Target, a DUF3006 domain-containing protein from Bacillota (possibly one domain of it): MMESAVIDRIVDGRIAVLLVGEKQEQFLFPLEDLPKGAKEGSWLLVRIEEKKLLAAKLDEAKLAEAKKRIEAKLDRLRRRGRD

Starting nanobody: QVQLVESGGGLVQAGGSLRLSCAVSGRIPIDLVVGWFRQAPGKEREFVAGILPRADYSYVADSAKGRFTISRDNAKNSVYLQMDSLKPEDTALYYCAAVVLRSPMRLGGPNDYDYWGQGTQVTVSS

Predicted structure:
């Protein structure tokens, strides 16, 4: 089963710290094991079994949702400042 | 091929402090993740704190946040757990554990660590 994850931090250009699943557990991943383009703040769908990364891909839909929420907040702040 | 030896445990009164040391020896790879775990009688092993190879990221479990600090001296091949404001519930056998980061691992998962010390006892009296 794929779990949602976000890259919290990339350390020394080599180690990604991910927050995985609903519990937001900290996992350490070698950065080279992650999809190309993964960076701090990237959302991923991952499947991890017994210390193996069975699948990983960027969750571009989750990124798009986050961008929409930020835009909505900015629009509310703009309306508040005009009112 | 990595050996871990803990030291610095002992008897201390509540509110006191101890500093645990984990001496790392053998063939020490540069990608060595080190964690501290503790186990009280009749309980499962509990994650306390972990630190990445270059000491540029560390994490302390919620039960110890604000009271414990983990640090690393790579010149001495040692990892330290500074324990302040100790409470009786901190009484446990404290273990140093390590693993070479070659695949995904749960920082707080004891089953993801390959090397273990024999433990050092910390006893906190009221």
């Amino acid at each position: 089963m794929m779990e949602s994850a976000v890259i919290d931090r990339i350390v020394d250009g080599r180690i990604a710290v991910l927050l995985v699943g609903e519990k937001q557990e900290q996992f350490l991943f070698p950065l080279e094991d992650l999809p190309k383009g993964a960076k701090e703040g990237s959302w991923l769908l991952v499947r991890i079994e017994e210390k193996k990364l069975l699948a990983a891909k960027l969750d571009e839909a989750k990124l798009a949702e986050a961008k929409k929420r930020i835009e909505a907040k900015l629009d509310r702040l703009r309306r508040r400042g005009r009112d | 091929q990595v050996q871990l030896v803990e030291s610095g445990g002992g008897l201390v009164q509540a509110g006191g402090s101890l500093r645990l040391s984990c001496a790392v020896s053998g063939r020490i790879p540069i990608d060595l993740v080190v964690g501290w775990f503790r186990q009280a009688p009749g309980k499962e092993r509990e994650f306390v704190a972990g630190i990445l190879p270059r000491a540029d990221y560390s994490y302390v479990a919620d039960s110890a946040k604000g009271r414990f600090t983990i640090s690393r001296d790579n010149a001495k091949n040692s990892v330290y757990l500074q324990m302040d404001s100790l409470k009786p519930e901190d009484t446990a056998l404290y273990y140093c554990a390590a693993v070479v980061l070659r695949s995904p691992m749960r920082l707080g998962g004891p089953n993801d660590y390959d090397y273990w010390g024999q433990g050092t006892q910390v006893t906190v009296s009221s």

The site centers on target strand residues R9, V11, R14, I15, V17 and E25 to P30, with K51 in a nearby loop. The binder's CDR1 reaches R14, CDR2 covers the area around V11, and CDR3 pairs backbone to backbone with Q26 and L28. Numbering is sequential along each chain, with no antibody scheme applied.

All structures here are modelled, and every effect on binding is computed from them rather than measured. Each variant is compared with the parent, the best design up to that point.

D31->E + D112->G is predicted to be severely damaging. In the parent, D31 of CDR1 forms a salt bridge with target R14, while D112 of CDR3 rests against target K51 and shares a backbone hydrogen bond with it. Glutamate keeps the charge but lengthens the reach, and glycine may loosen the loop. The variant cannot be placed reliably on the target, so either explanation is conjecture.

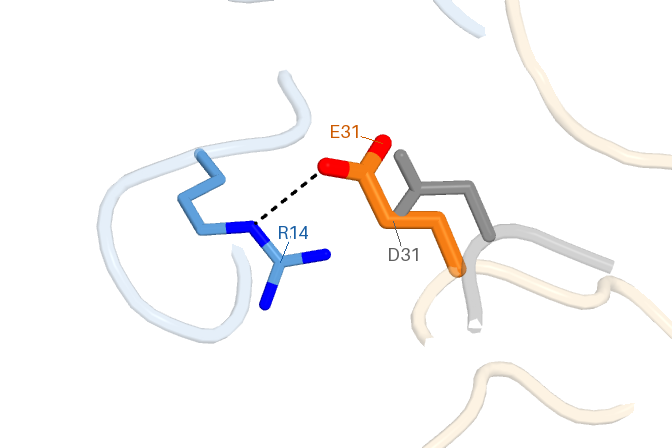
Binder D31->E beside target R14, with the old side chain gray, the new one orange and the target's residues blue. These views use one predicted model apiece and draw its polar contacts as dashes; a bond that most other predictions lack is treated as absent in the text.

With V33->L + L107->V, predicted affinity falls steeply. Binder V33 normally touches target L28, and L107 lies against target Q26, their backbones hydrogen-bonded. Both changes preserve hydrophobic character, which suggests a problem of size or shape, though no dependable model of the complex emerges to confirm it.

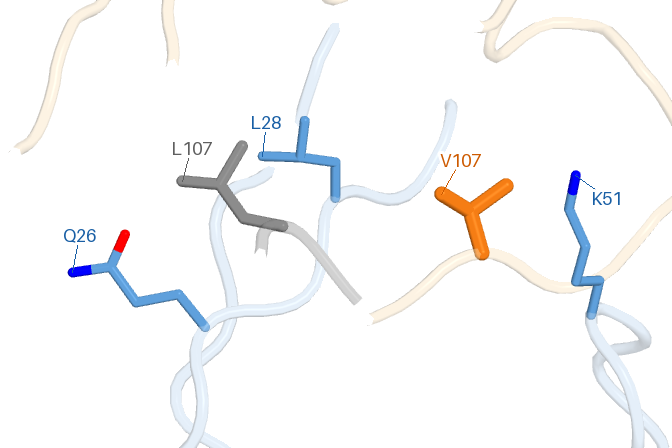
L107->V, laid onto the parent's pose, near target Q26, L28 and K51.

L107->N + D114->S is strongly disfavored by the calculation. Asparagine puts a polar amide where leucine lies along target Q26, and serine removes a negative charge that only grazes target K51. The binding mode becomes uncertain. Lost packing at 107 is a plausible cause, but the two changes cannot be separated.

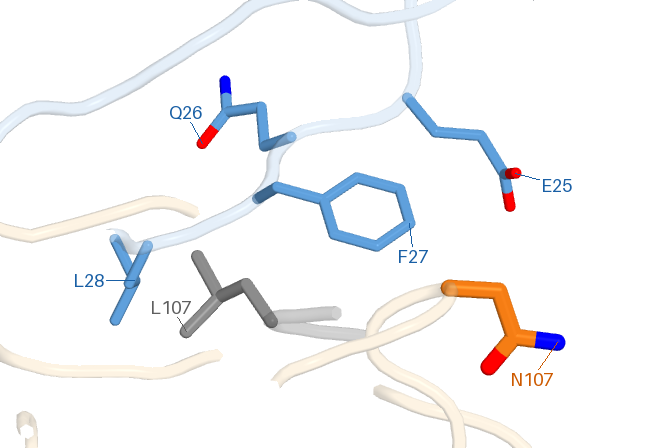
L107->N, superimposed on the parent's pose, beside target E25 to L28.

Predicted binding is greatly reduced by V33->E + Y57->K. In the parent, V33 meets target L28, while Y57 in CDR2 spreads over target R9, V11 and V17 and hydrogen-bonds to Q26. The variant has no well-defined placement. Both changes bring charges toward hydrophobic side chains, where shedding water is likely to be costly.

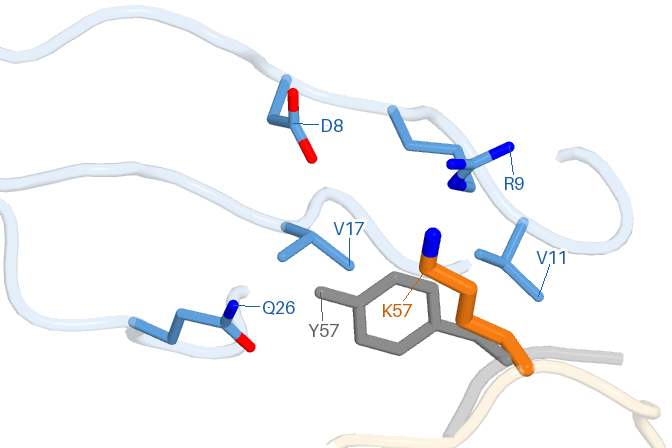
Y57->K, laid onto the parent's pose, among target D8, R9, V11, V17 and Q26.

D31->Q + L52->F is far inferior by the score. Glutamine cannot keep the salt bridge to target R14, and phenylalanine brings a rigid ring to where binder L52 nestles among target V11, I15 and L28. Crowding is possible, although the modelled complex is too uncertain to show it.

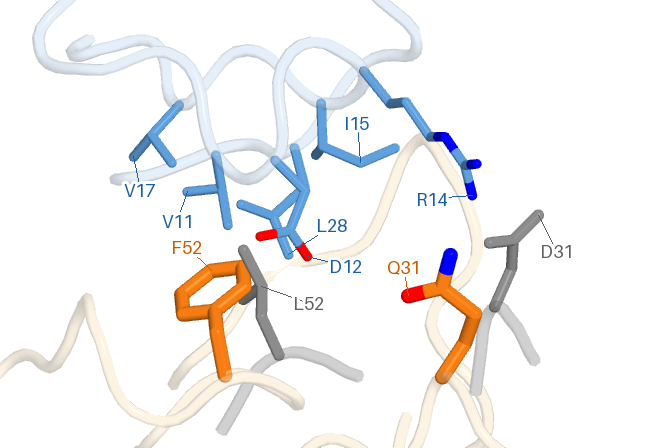
L52->F and D31->Q with target V11, D12, R14, I15, V17 and L28.

For D31->E + M105->F, predicted affinity falls. Binder M105, in CDR3, holds target L28 through both packing and a hydrogen bond between backbones. A ring may fit there less easily than flexible methionine, or the longer acid at 31 may meet target R14 poorly. Without a trustworthy pose, the question stays open.

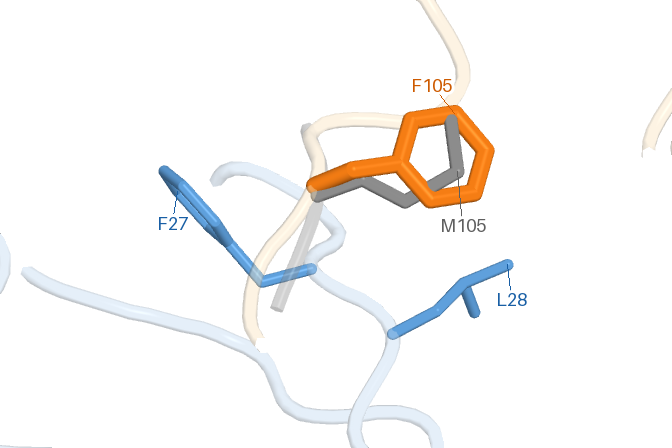
M105->F next to target F27 and L28.

The calculation heavily disfavors Y57->M + P104->Y. The binder gives up the aromatic ring over target V11 and V17, along with the proline that sits against target F29 and L53. Proline restricts the backbone, so a bulky tyrosine could upset both loop shape and fit. The new contacts cannot be assigned with confidence.

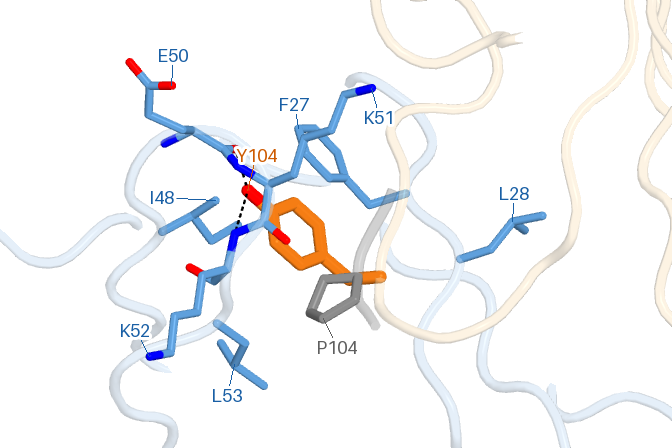
P104->Y near target F27, L28, I48 and E50 to L53.

L101->F + P104->T is predicted to be very damaging. These CDR3 positions cover neighboring hydrophobic patches on the target: I15, L28 and P30 for L101, and F29 and L53 for P104. No clear binding mode survives, perhaps because one side chain grows while the other turns polar and loses its ring.

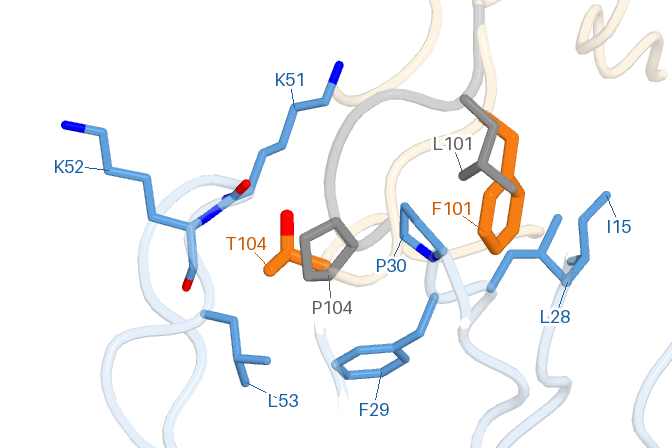
L101->F and P104->T, overlaid on the parent's pose, with target I15, L28, F29, P30 and L53.

With S103->D + D112->T, predicted binding is sharply reduced. Both original residues engage target K51, with S103 hydrogen-bonding to its backbone. Aspartate lacks serine's hydroxyl donor, and threonine removes a charge near the lysine. Either might disturb this end of the site, but the variant's position is unresolved. The starting design is still the parent.

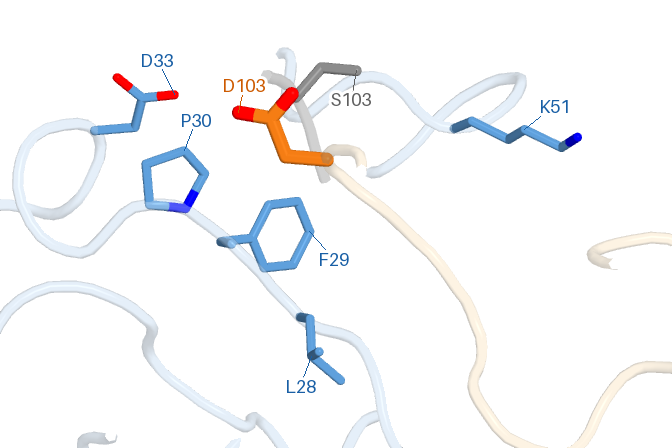
S103->D among target L28, F29, P30, D33 and K51.

D31->N + R106->N is predicted to be advantageous. Binder N31 gives up the salt bridge to target R14 and makes no consistent contact. N106 stays against target F27 and replaces the salt bridge to E25 with a hydrogen bond.

These local changes do not explain the gain, but the pose also shifts. Binder Y57 now touches and hydrogen-bonds to target D8, D56 gains a backbone hydrogen bond with target R9, and R54 moves away from the like charge of target R14. Together these may outweigh the packing lost from binder V33 to target L28 and from L52 to target I15. Both changes are carried forward.

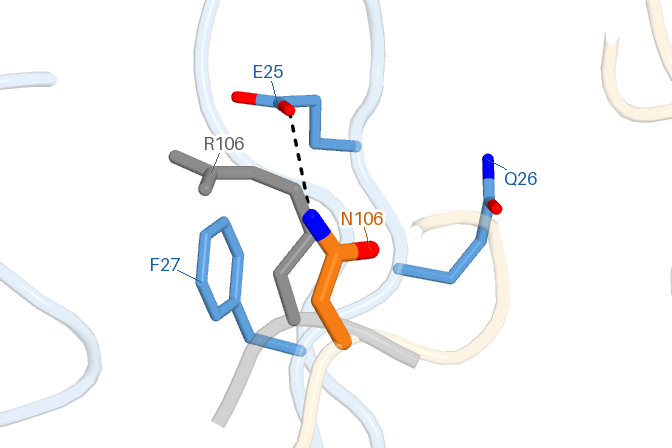
R106->N beside target E25, Q26 and F27.

Y59->L + R102->W is much inferior to the new parent by the score. Binder Y59 leans on target L19 and Q26, whereas R102 only brushes target L28. Leucine may cover too little surface, or tryptophan may disturb CDR3, but the complex is modelled too poorly to tell.

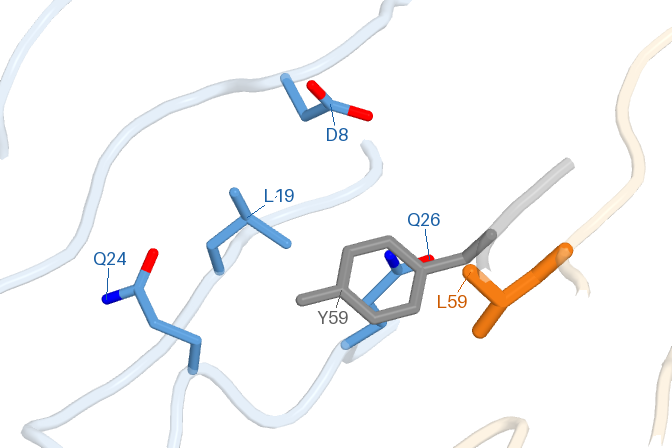
Y59->L near target D8, L19, Q24 and Q26.

Predicted affinity drops a long way with L101->T + L107->I. In this parent, L101 contacts target I15, and L107 still pairs with target Q26. Threonine offers less hydrophobic surface, while isoleucine moves a branch closer to the paired backbone. No convincing pose is available to show which matters.

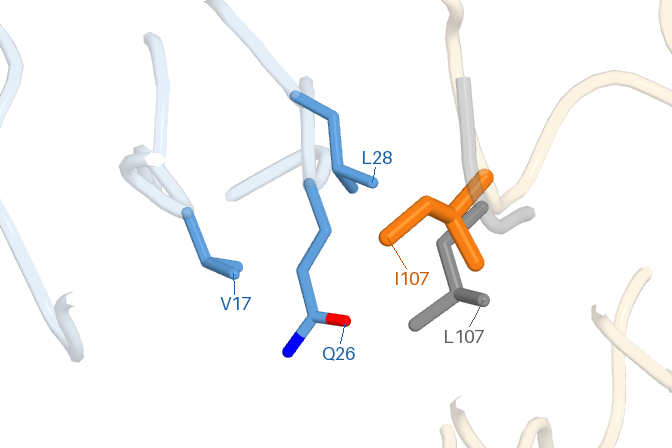
L107->I with target V17, Q26 and L28.

Y57->R + L107->I is predicted to be tolerated, with binding about unchanged. R57 forms a salt bridge with target D8 but sits near the positive R9. I107 keeps the backbone bond and packing with target Q26 and also reaches L28. Elsewhere, binder Y59 gains target D8 and V17, while L52 loses target V11 and D56 loses its bond to target R9, so gains and losses may cancel.

Isoleucine can evidently fit at 107, which casts suspicion on L101->T in the previous variant without proving it responsible. The parent is retained.

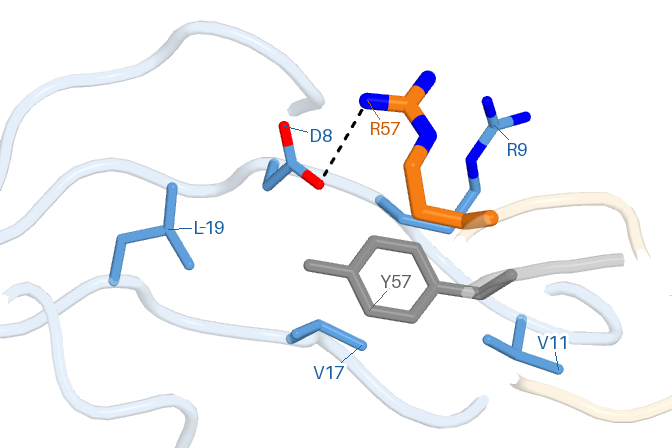
Y57->R among target D8, R9, V11, V17 and L19.

With Y57->W + S103->G, predicted affinity rises. Tyrosine's contacts with target D8 and R9 give way to a more hydrophobic set, as W57 lies across target V11, V17 and L28, a surface that plausibly suits the broad indole. S103 rests on target F29 and P30 in the parent, whereas G103 only skims the target.

The pose shifts again, and binder I30 and N31 both hydrogen-bond to target R14. Binder D56 loses its bond to target R9 but escapes the like charge of D12, and L52 parts from target V11. The credit belongs to the pair, and both changes enter the parent.

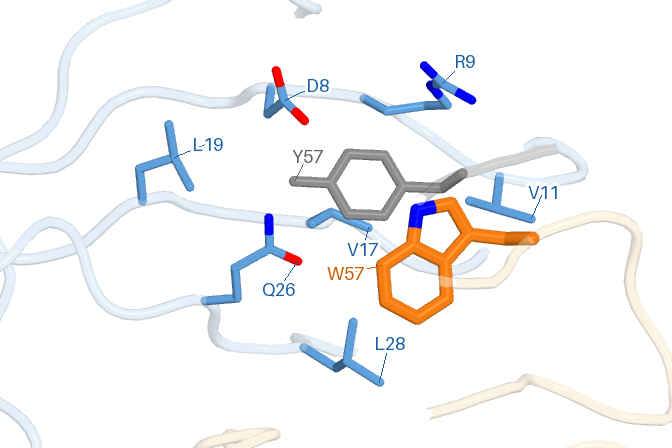
Y57->W with target D8, R9, V11, V17, L19, Q26 and L28.

D56->P + D112->W is favored by the calculation. Binder D56 makes only glancing contact with target V11 and D12, while P56 settles against both, removing a negative charge near an acid and perhaps stiffening CDR2. W112 stays against target K51 and extends to F27, probably because its ring can cover both a phenyl group and the hydrocarbon stem of lysine.

The backbone hydrogen bond with K51 passes from binder position 112 to N111, while binder P104 loses its contact with that lysine and D114 loses its salt bridge to it. Both changes are kept.

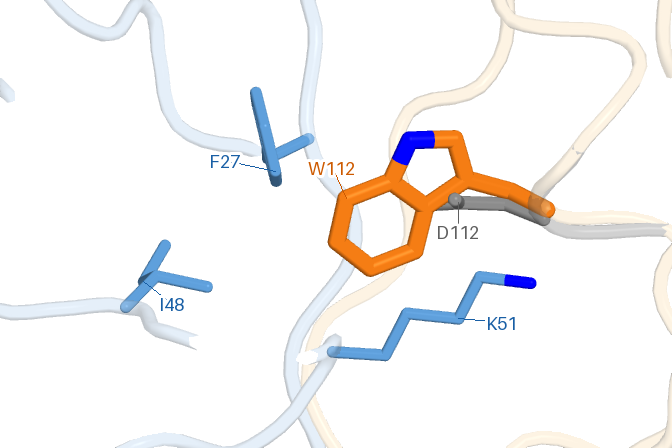
D112->W beside target F27, I48 and K51.

N106->R + N111->D leaves predicted binding essentially unchanged. Arginine restores the salt bridge to target E25 and, like asparagine, lies against F27. D111 keeps the backbone hydrogen bond with target K51. The added salt bridge brings no evident net benefit in this pairing, possibly because the charges are served about as well by water. Neither change is adopted.

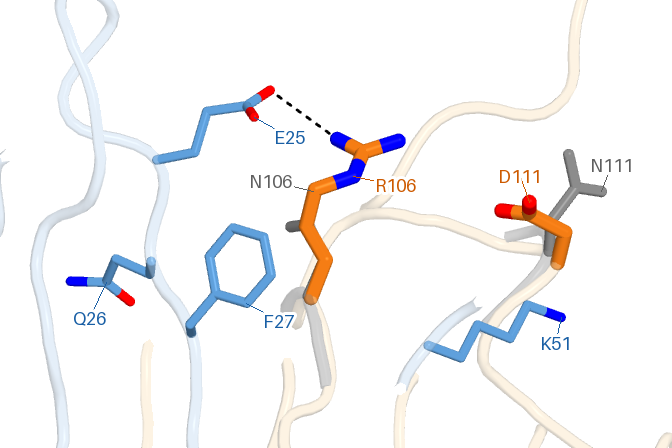
N106->R and N111->D with target E25, Q26, F27 and K51.

The best design overall carries D31->N + D56->P + Y57->W + S103->G + R106->N + D112->W. Its predicted binding is greatly improved over the start, and its interface is modelled with confidence.

Its sequence: QVQLVESGGGLVQAGGSLRLSCAVSGRIPINLVVGWFRQAPGKEREFVAGILPRAPWSYVADSAKGRFTISRDNAKNSVYLQMDSLKPEDTALYYCAAVVLRGPMNLGGPNWYDYWGQGTQVTVSS

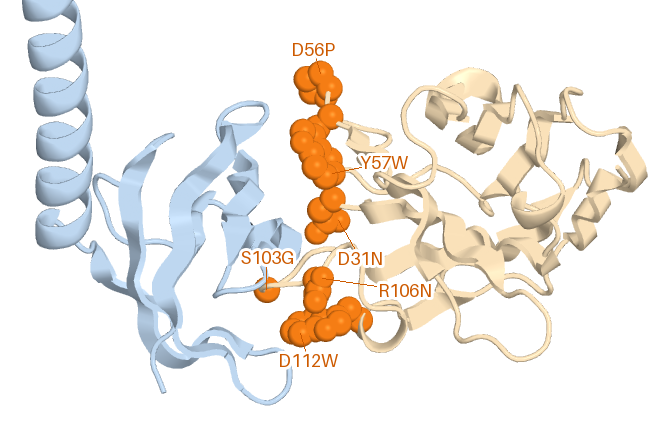
The whole final complex, with the target pale blue, the binder pale orange and the side chains that differ from the start as orange spheres.

For this target, the predictions favor hydrophobic coverage around a backbone pairing. Binder M105 and L107 hydrogen-bond to the backbone of target L28 and Q26, with isoleucine tolerated at 107 in one combination. L101 covers target I15, L28 and P30, and P104 fits against target F29, I48, K52 and L53. Aliphatic V33 and L52 and aromatic Y59 add contacts with target L28, I15 and Q26, respectively.

Around this core, the calculation favors tryptophan at 57 over target V11, V17 and L28, together with glycine at 103. It also favors tryptophan at 112 against target F27 and K51, together with proline at 56. Salt bridges appear dispensable: neutral asparagine serves at 31 and 106, and target R14 is held by backbone hydrogen bonds with binder I30 and R54.

The predictions argue against replacing P104, placing polar residues at 101 or 107, putting a charge at 33, or adding bulk at 33, 52, 101 or 105. Every change was made alongside another, so each of these preferences is firmer for the pair than for either position alone.